Engineer: The target is an AlpA family transcriptional regulator from Burkholderiaceae: MAEQIRTALAILRLKQVKAVTGLSRSTIYARQKNGSFPPSLALGPRAVGWRLSAIEEFLADPAGYRAEPA

The starting antibody Fv, numbered sequentially along each chain, is: VH: QVQLVQSGAEVKKPGASVKVSCKAFGYNFNIFEIHWVRQAPGQGLEWVGWIFPGLNIIRYAQKFQGRVTMTRDTSISTAYMELSRLRSDDTAVYYCARVVVSRKAPFLDYWGQGTMVTVSS VL: DIQMTQSPSSVSASVGDRVTIACQASQSIRDYLNWYQQRPGKAPQLLIYKASTLQSGVPSRFSGSGSGTDFTLTINSLQPEDFATYYCQQDLYYPLTFGGGTKLEIK

Computed backbone of the complex, before any changes:
């Protein structure tokens, strides 16, 4: 029916995420482990990505961002 | 201070195209969505689409799919909306607006001054 | 598309009055409802977001309430500068949709 804005957005790959956040690969993965960066989505056996909306939420408050518990 | 400044009024004939610009000041243009909203004379507001400038990610309202093109030039912090095959019912003020991000939700708070596009024979 | 229905389409009121404007969504939009004020010849300006939160700089005489499908904008103690058209807008679903507007005229 109607498409939700927050779930229908483009999927970003690590290169794009680095470009918009300014964070290194190692910083992104370290932050994911401690809950200070959005979790990735599995796109295939060796492929991960992030929803644009999740990255926008992080960019709104990078210092204060906390991922929702799984 | 966040500000969006739009290009001047345009008068066009049916079948032509128009390209409206929206120059951003006072913030990081690359990481906030720019939305385009139009308002026909005496009418309400209609959403046209948005662009995420830093990655050139774009979404159009289905009504405009095939006639609208949204672009940007990040070197001059400027977004563009081009509407082709103009009809008289495309006569409207076209606004650009930036998403304001808050802890709870994004919303459209910073609007350009509007660009009147008049389509007449 | 989510249809947003505002009522009334226009209202006349006096300075000092309390005015209430209703907005109804065709399906639940939770609390993803914004209110805008548009003065004649000007761009819209945000008043309220997330149904009930006042934007910075908006006078406290403005308030919003509701969730799901039924929402209300209230102006307590109407002032001359409140003469404008008011729009609700949902931002949960694509495409973003606006109500038809409520024109507030001062008697």
């Amino acid at each position: 029916m109607a498409e939700q804005i927050r779930t229908a957005l483009a999927i970003l790959r690590l290169k794009q995420v680095k470009a918009v956040t300014g964070l290194s690969r190692s910083t992104i993965y370290a932050r994911q482990k401690n809950g200070s960066f959005p979790p990735s989505l599995a796109l295939g056996p060796r492929a991960v990505g992030w929803r644009l909306s999740a990255i926008e939420e992080f960019l709104a408050d990078p210092a204060g961002y906390r991922a929702e518990p799984a | 201070q966040v500000q969006l400044v739009q290009s001047g009024a345009e008068v066009k004939k049916p079948g032509a195209s128009v390209k409206v610009s929206c120059k951003a000041f006072g913030y990081n243009f690359n990481i906030f969505e720019i939305h385009w909203v139009r308002q026909a004379p005496g009418q309400g507001l209609e959403w046209v689409g948005w662009i995420f400038p830093g990655l050139n990610i774009i979404r159009y309202a289905q009504k405009f799919q095939g006639r609208v093109t949204m672009t940007r030039d990040t070197s001059i912090s400027t977004a563009y909306m081009e509407l082709s095959r103009l009809r008289s019912d495309d006569t409207a003020v076209y606004y650009c607006a930036r998403v304001v991000v808050s802890r709870k939700a994004p919303f459209l708070d910073y609007w350009g001054q509007g660009t009147m596009v008049t389509v007449s024979s | 598309d989510i249809q947003m229905t505002q009522s009334p389409s226009s209202v006349s009121a006096s300075v000092g009055d309390r005015v209430t404007i209703a907005c109804q969504a065709s399906q639940s939009i939770r609390d993803y409802l914004n209110w805008y004020q548009q003065r004649p010849g000007k761009a819209p300006q945000l008043l309220i977001y997330k149904a009930s939160t006042l934007q910075s700089g908006v006078p406290s005489r403005f308030s919003g309430s509701g969730s799901g499908t039924d929402f209300t904008l209230t102006i307590n103690s109407l002032q001359p500068e409140d003469f404008a058209t008011y729009y609700c807008q949902q931002d949960l679903y694509y495409p973003l949709t606006f109500g038809g507007g409520t024109k507030l005229e001062i008697k």

Analyst: All structures and outcomes here are computational predictions of the binding interface, not measurements.

Engineer: The first trial changes heavy F to L at position 52. Which binds more tightly, this variant or the starting baseline?

Analyst: The baseline is predicted to, by far. Heavy F52 rests against target V20, L52 and E56, whereas the leucine variant cannot be placed reliably. The flat phenyl ring probably fits this largely nonpolar patch in a way leucine cannot.

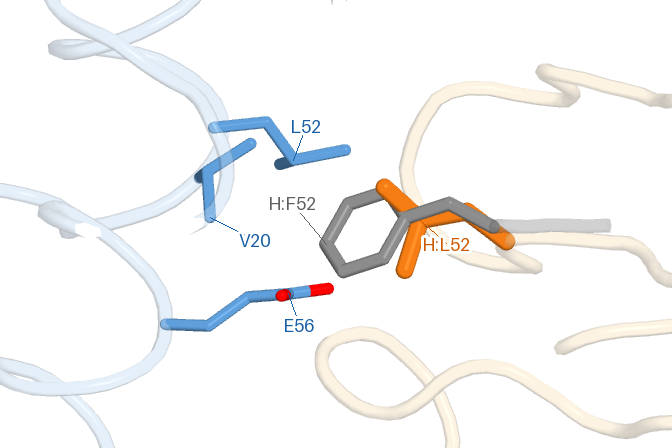
Heavy F to L at position 52, with the old side chain gray, the new one orange, and target V20, L52 and E56 blue. Here and below, any dashes link polar atoms that lie close in one sampled model; the text counts only contacts that most of the models share.

Engineer: What is heavy I to A at position 57 likely to do to binding?

Analyst: It is expected to diminish it greatly. Isoleucine touches target A10 and L52, and with alanine the model finds no dependable arrangement. A methyl group is presumably too short to cover that hydrophobic surface.

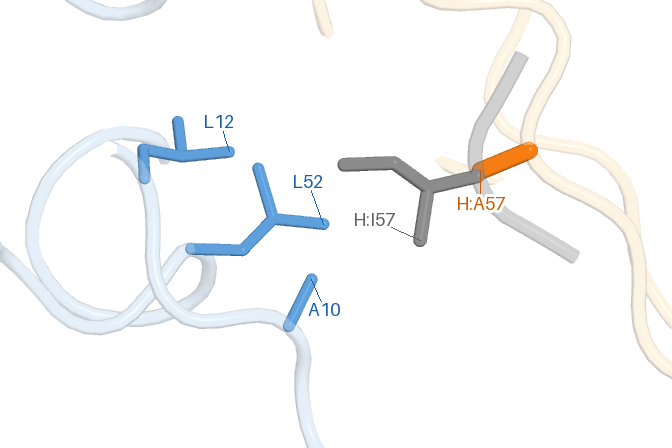
Heavy I to A at position 57, with target A10, L12 and L52.

Engineer: What does light L to R at position 92 do to the strength of the complex?

Analyst: Nothing notable is predicted, so the baseline stays. Either residue makes a backbone hydrogen bond to the backbone of target I5, which may be why the side chain matters little.

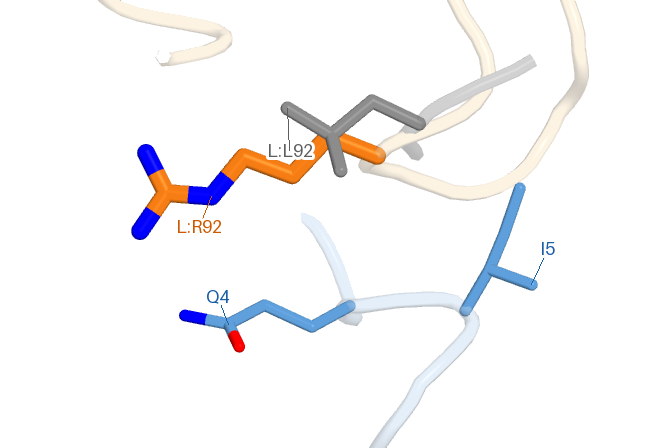
Light L to R at position 92, with target Q4 and I5.

Engineer: Predict the effect of heavy F to H at position 52 on complex formation.

Analyst: It is predicted to be disfavoured. No trustworthy pose emerges to replace phenylalanine's contacts with target V20, L52 and E56. Histidine is also a flat ring, but smaller and more polar, suggesting that a ring alone is not enough.

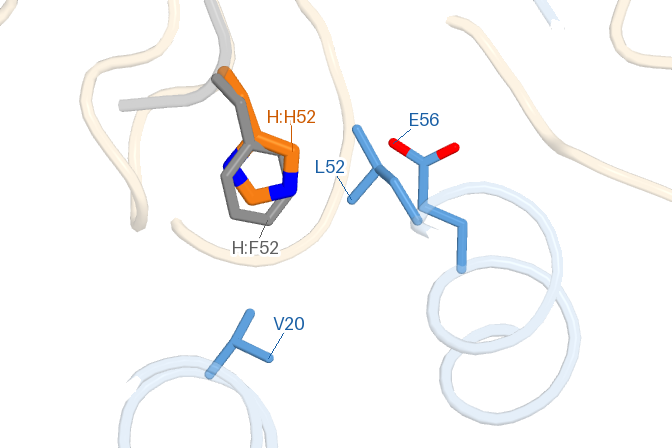
Heavy F to H at position 52, with target V20, L52 and E56.

Engineer: Summarise the consequence of heavy F to M at position 52 with light Y to T at position 94.

Analyst: Sharply reduced predicted binding. In the baseline, heavy F52 covers the patch around target V20, while light Y94 lies against target I5 and bonds to the backbone of target E3. The variant's placement is uncertain, and the loss cannot be assigned to either change alone.

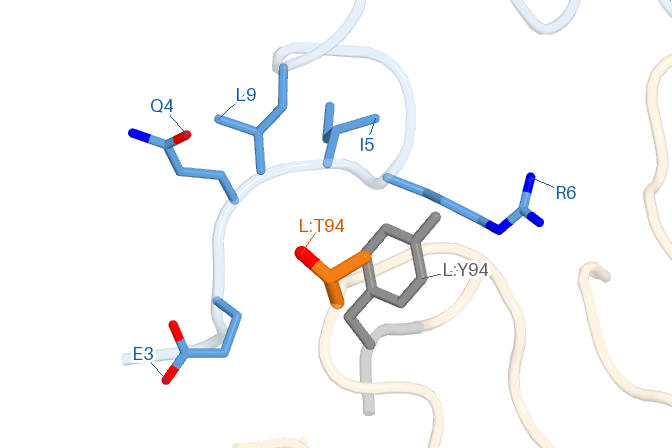
Light Y to T at position 94, with target E3, Q4, I5, R6 and L9.

Engineer: Briefly, how do heavy F to W at position 52 and heavy V to L at position 101 affect binding?

Analyst: They are predicted to impair it severely. Heavy V101 has no consistent target contact in the baseline, and the variant has no reliable pose. Tryptophan may be too bulky for phenylalanine's place against target V20, L52 and E56, though the leucine could contribute too.

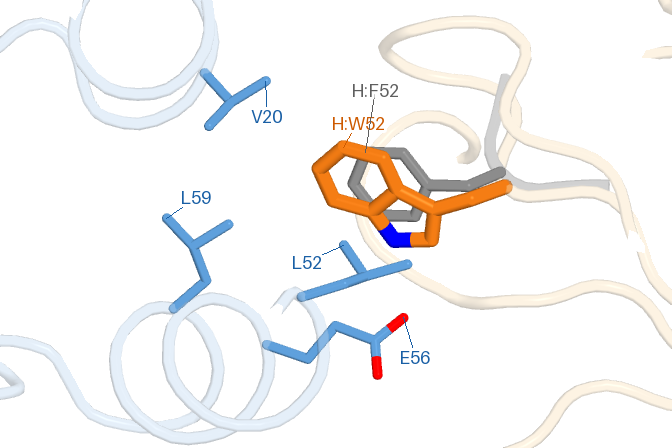
Heavy F to W at position 52, with target V20, L52, E56 and L59.

Engineer: Compare light Y to L at position 93 with the baseline. Which binds more tightly?

Analyst: Neither; they look equivalent in the predictions. Tyrosine lies along target A2, E3 and Q4, while leucine meets target I5 instead. The new hydrophobic contact may make up for those lost.

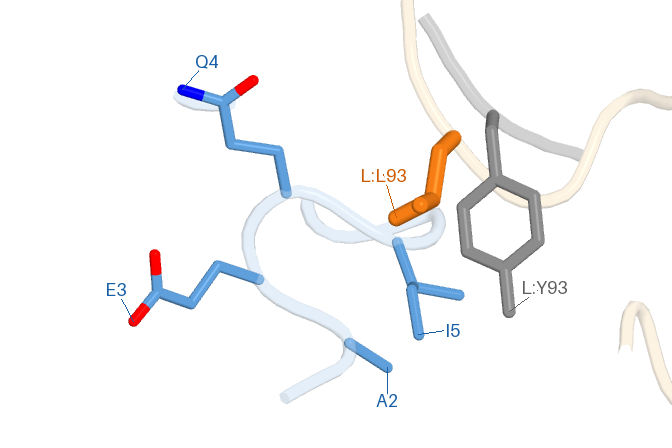
Light Y to L at position 93, with target A2, E3, Q4 and I5.

Engineer: What are heavy P to D at position 106 and light Y to M at position 94 likely to do?

Analyst: Likely nothing to modelled binding, so the starting design remains the baseline. Aspartate keeps proline's contact with target R6 and adds a salt bridge to it. Methionine loses tyrosine's backbone bond to target E3 and only grazes target I5. A gain and a loss may be cancelling.

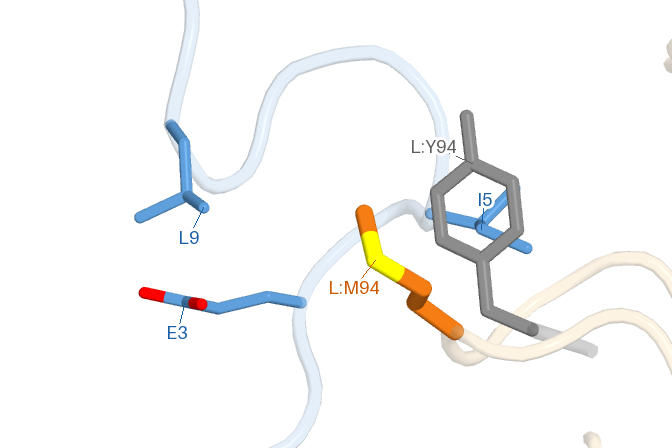
Light Y to M at position 94, with target E3, I5 and L9.

Engineer: What does heavy P to L at position 106 do to the strength of the complex?

Analyst: It is predicted to strengthen it, and this becomes the baseline. Both residues sit against target R6, but hydrogen bonds involving backbone appear elsewhere: heavy R103 to target E57, heavy K104 to target R6, and light D1 to target E3. Leucine may let the CDR-H3 loop settle better while offering a nonpolar surface to the arginine's hydrocarbon stem.

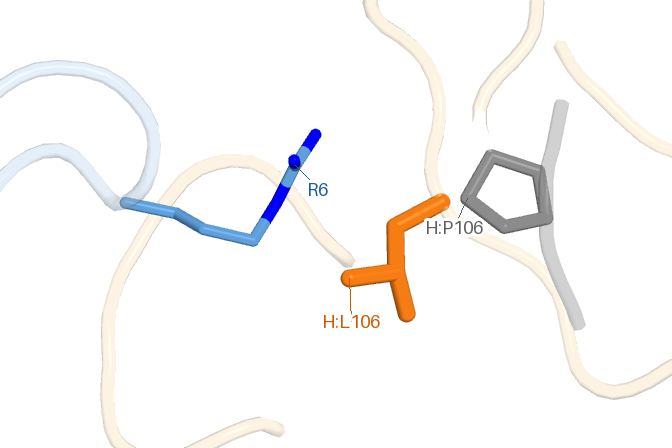
Heavy P to L at position 106, with target R6.

Engineer: Predict the outcome of heavy A to Q at position 105 with heavy L to E at position 106.

Analyst: Complex formation is predicted to be disfavoured, so heavy A105 and L106 stay. Glutamine loses alanine's faint contact with target R6. Glutamate still touches that arginine and forms a salt bridge with it, but also sits near the negatively charged target E56. Repulsion may outweigh the bridge, although neither change is tested alone.

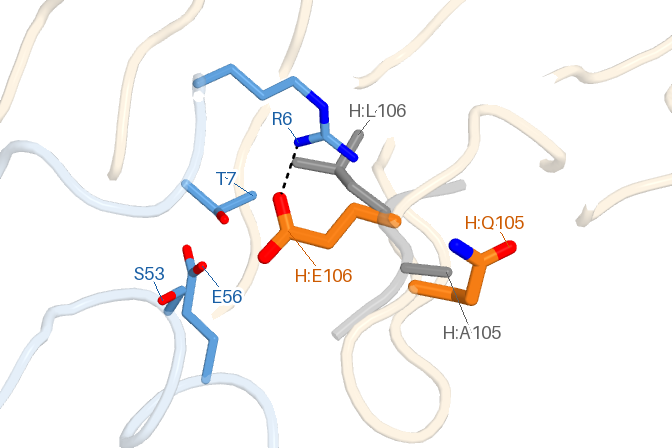
Heavy L to E at position 106 and A to Q at position 105, with target R6, T7, S53 and E56.

Engineer: Summarise the binding consequence of heavy I to H at position 31.

Analyst: Enhanced predicted binding, and the change joins the baseline. Histidine keeps isoleucine's contact with target L59 and adds a hydrogen bond to the backbone of target V20, a plausible source of the gain. Elsewhere, heavy W50 gains contact with target L9, and heavy I57 with target L52. Heavy R59 trades target Q4 and L9 for a salt bridge with target E3, which loses its bond to light D1.

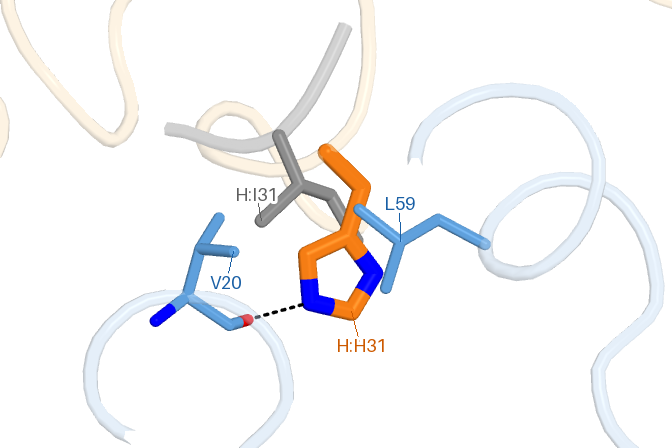
Heavy I to H at position 31, with target V20 and L59.

Engineer: Briefly, what do heavy V to A at position 99 and heavy S to R at position 102 do to binding?

Analyst: They are predicted to improve it, and both are carried forward. Their own contacts do not explain why: neither residue at 99 steadily touches the target, and either residue at 102 only brushes target E57. Hydrogen bonds form from heavy R59, heavy K104 and light D1 to target Q4, E57 and E3, respectively. Meanwhile, heavy R59 loses its salt bridge, heavy W50 leaves target L9, and heavy L106 leaves target I5. The effect may be indirect, and neither change can take sole credit.

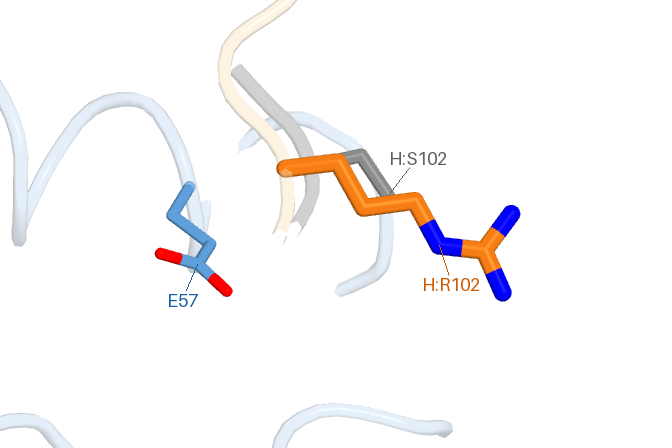
Heavy S to R at position 102, with target E57.

Engineer: Which binds more tightly, the baseline or a variant with heavy R to G at position 59?

Analyst: They are predicted to be about equal, so arginine stays. Glycine gives up the hydrogen bond to target Q4 and makes no lasting contact. The arginine switches partners between baselines, which fits a dispensable role.

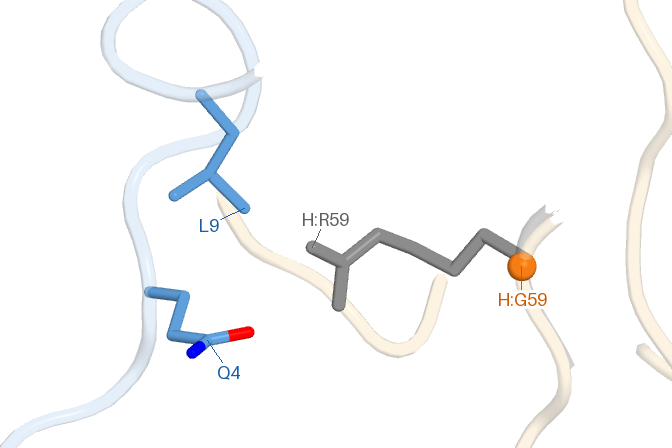
Heavy R to G at position 59, with target Q4 and L9.

Engineer: What is heavy L to R at position 55 likely to do to binding?

Analyst: It is expected to diminish it greatly, so leucine stays. Leucine nestles against target L12, Q16 and V20; arginine keeps the latter two but loses target L12. A long, charged side chain probably suits this mostly hydrophobic spot poorly.

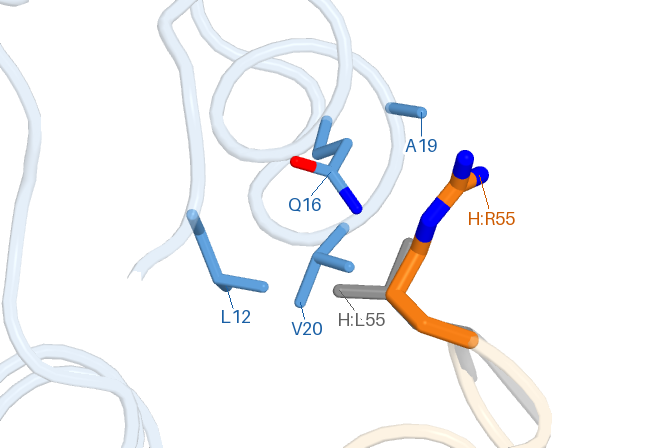
Heavy L to R at position 55, with target L12, Q16, A19 and V20.

Engineer: What does heavy R to D at position 103 do to the strength of the complex?

Analyst: Nothing notable in the prediction, and the baseline stands. The backbone hydrogen bond to target E57 survives, which may explain why reversing the charge is tolerated, even with the aspartate near target E68.

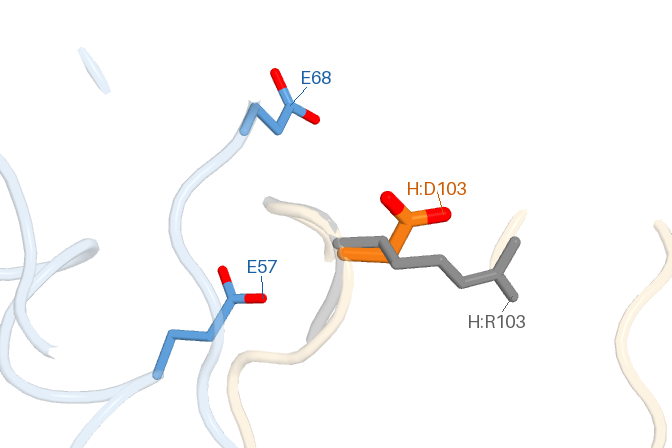
Heavy R to D at position 103, with target E57 and E68.

Engineer: Which design ranks best overall?

Analyst: The one with four heavy changes: I to H at position 31, V to A at position 99, S to R at position 102 and P to L at position 106. It ranks far above the start, with a confidently predicted interface: VH: QVQLVQSGAEVKKPGASVKVSCKAFGYNFNHFEIHWVRQAPGQGLEWVGWIFPGLNIIRYAQKFQGRVTMTRDTSISTAYMELSRLRSDDTAVYYCARAVVRRKALFLDYWGQGTMVTVSS VL: DIQMTQSPSSVSASVGDRVTIACQASQSIRDYLNWYQQRPGKAPQLLIYKASTLQSGVPSRFSGSGSGTDFTLTINSLQPEDFATYYCQQDLYYPLTFGGGTKLEIK

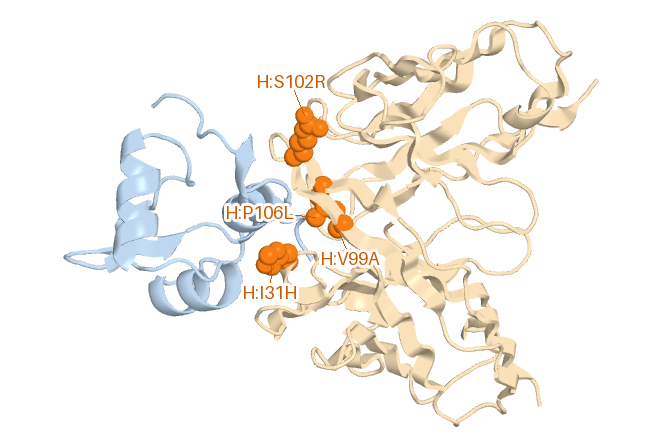
The whole final complex, with the target pale blue, the binder pale orange, and side chains that differ from the start as orange spheres.

Engineer: What does this target want from a binder?

Analyst: The predictions favour hydrophobic cover over target L12, V20 and L52, supplied by heavy F52, L55 and I57. Nearby, they favour histidine at heavy 31, which both touches target L59 and bonds to the backbone of target V20. Against target R6, they prefer leucine at heavy 106. Heavy A99 and R102 are favoured as a pair, for unclear reasons.

Backbone hydrogen bonds carry much of the rest: heavy R103 and K104 hold target E57, while light D91, L92 and Y94 hold the target stretch from Q4 to R6. Heavy 59 and 103 and light 92 and 93 tolerate the replacements tried.

The predictions argue against replacing heavy F52, shrinking heavy I57 or putting arginine at heavy 55. Nor does a new salt bridge guarantee a gain: neither variant with an acid at heavy 106 beats its baseline, though each carries a second change.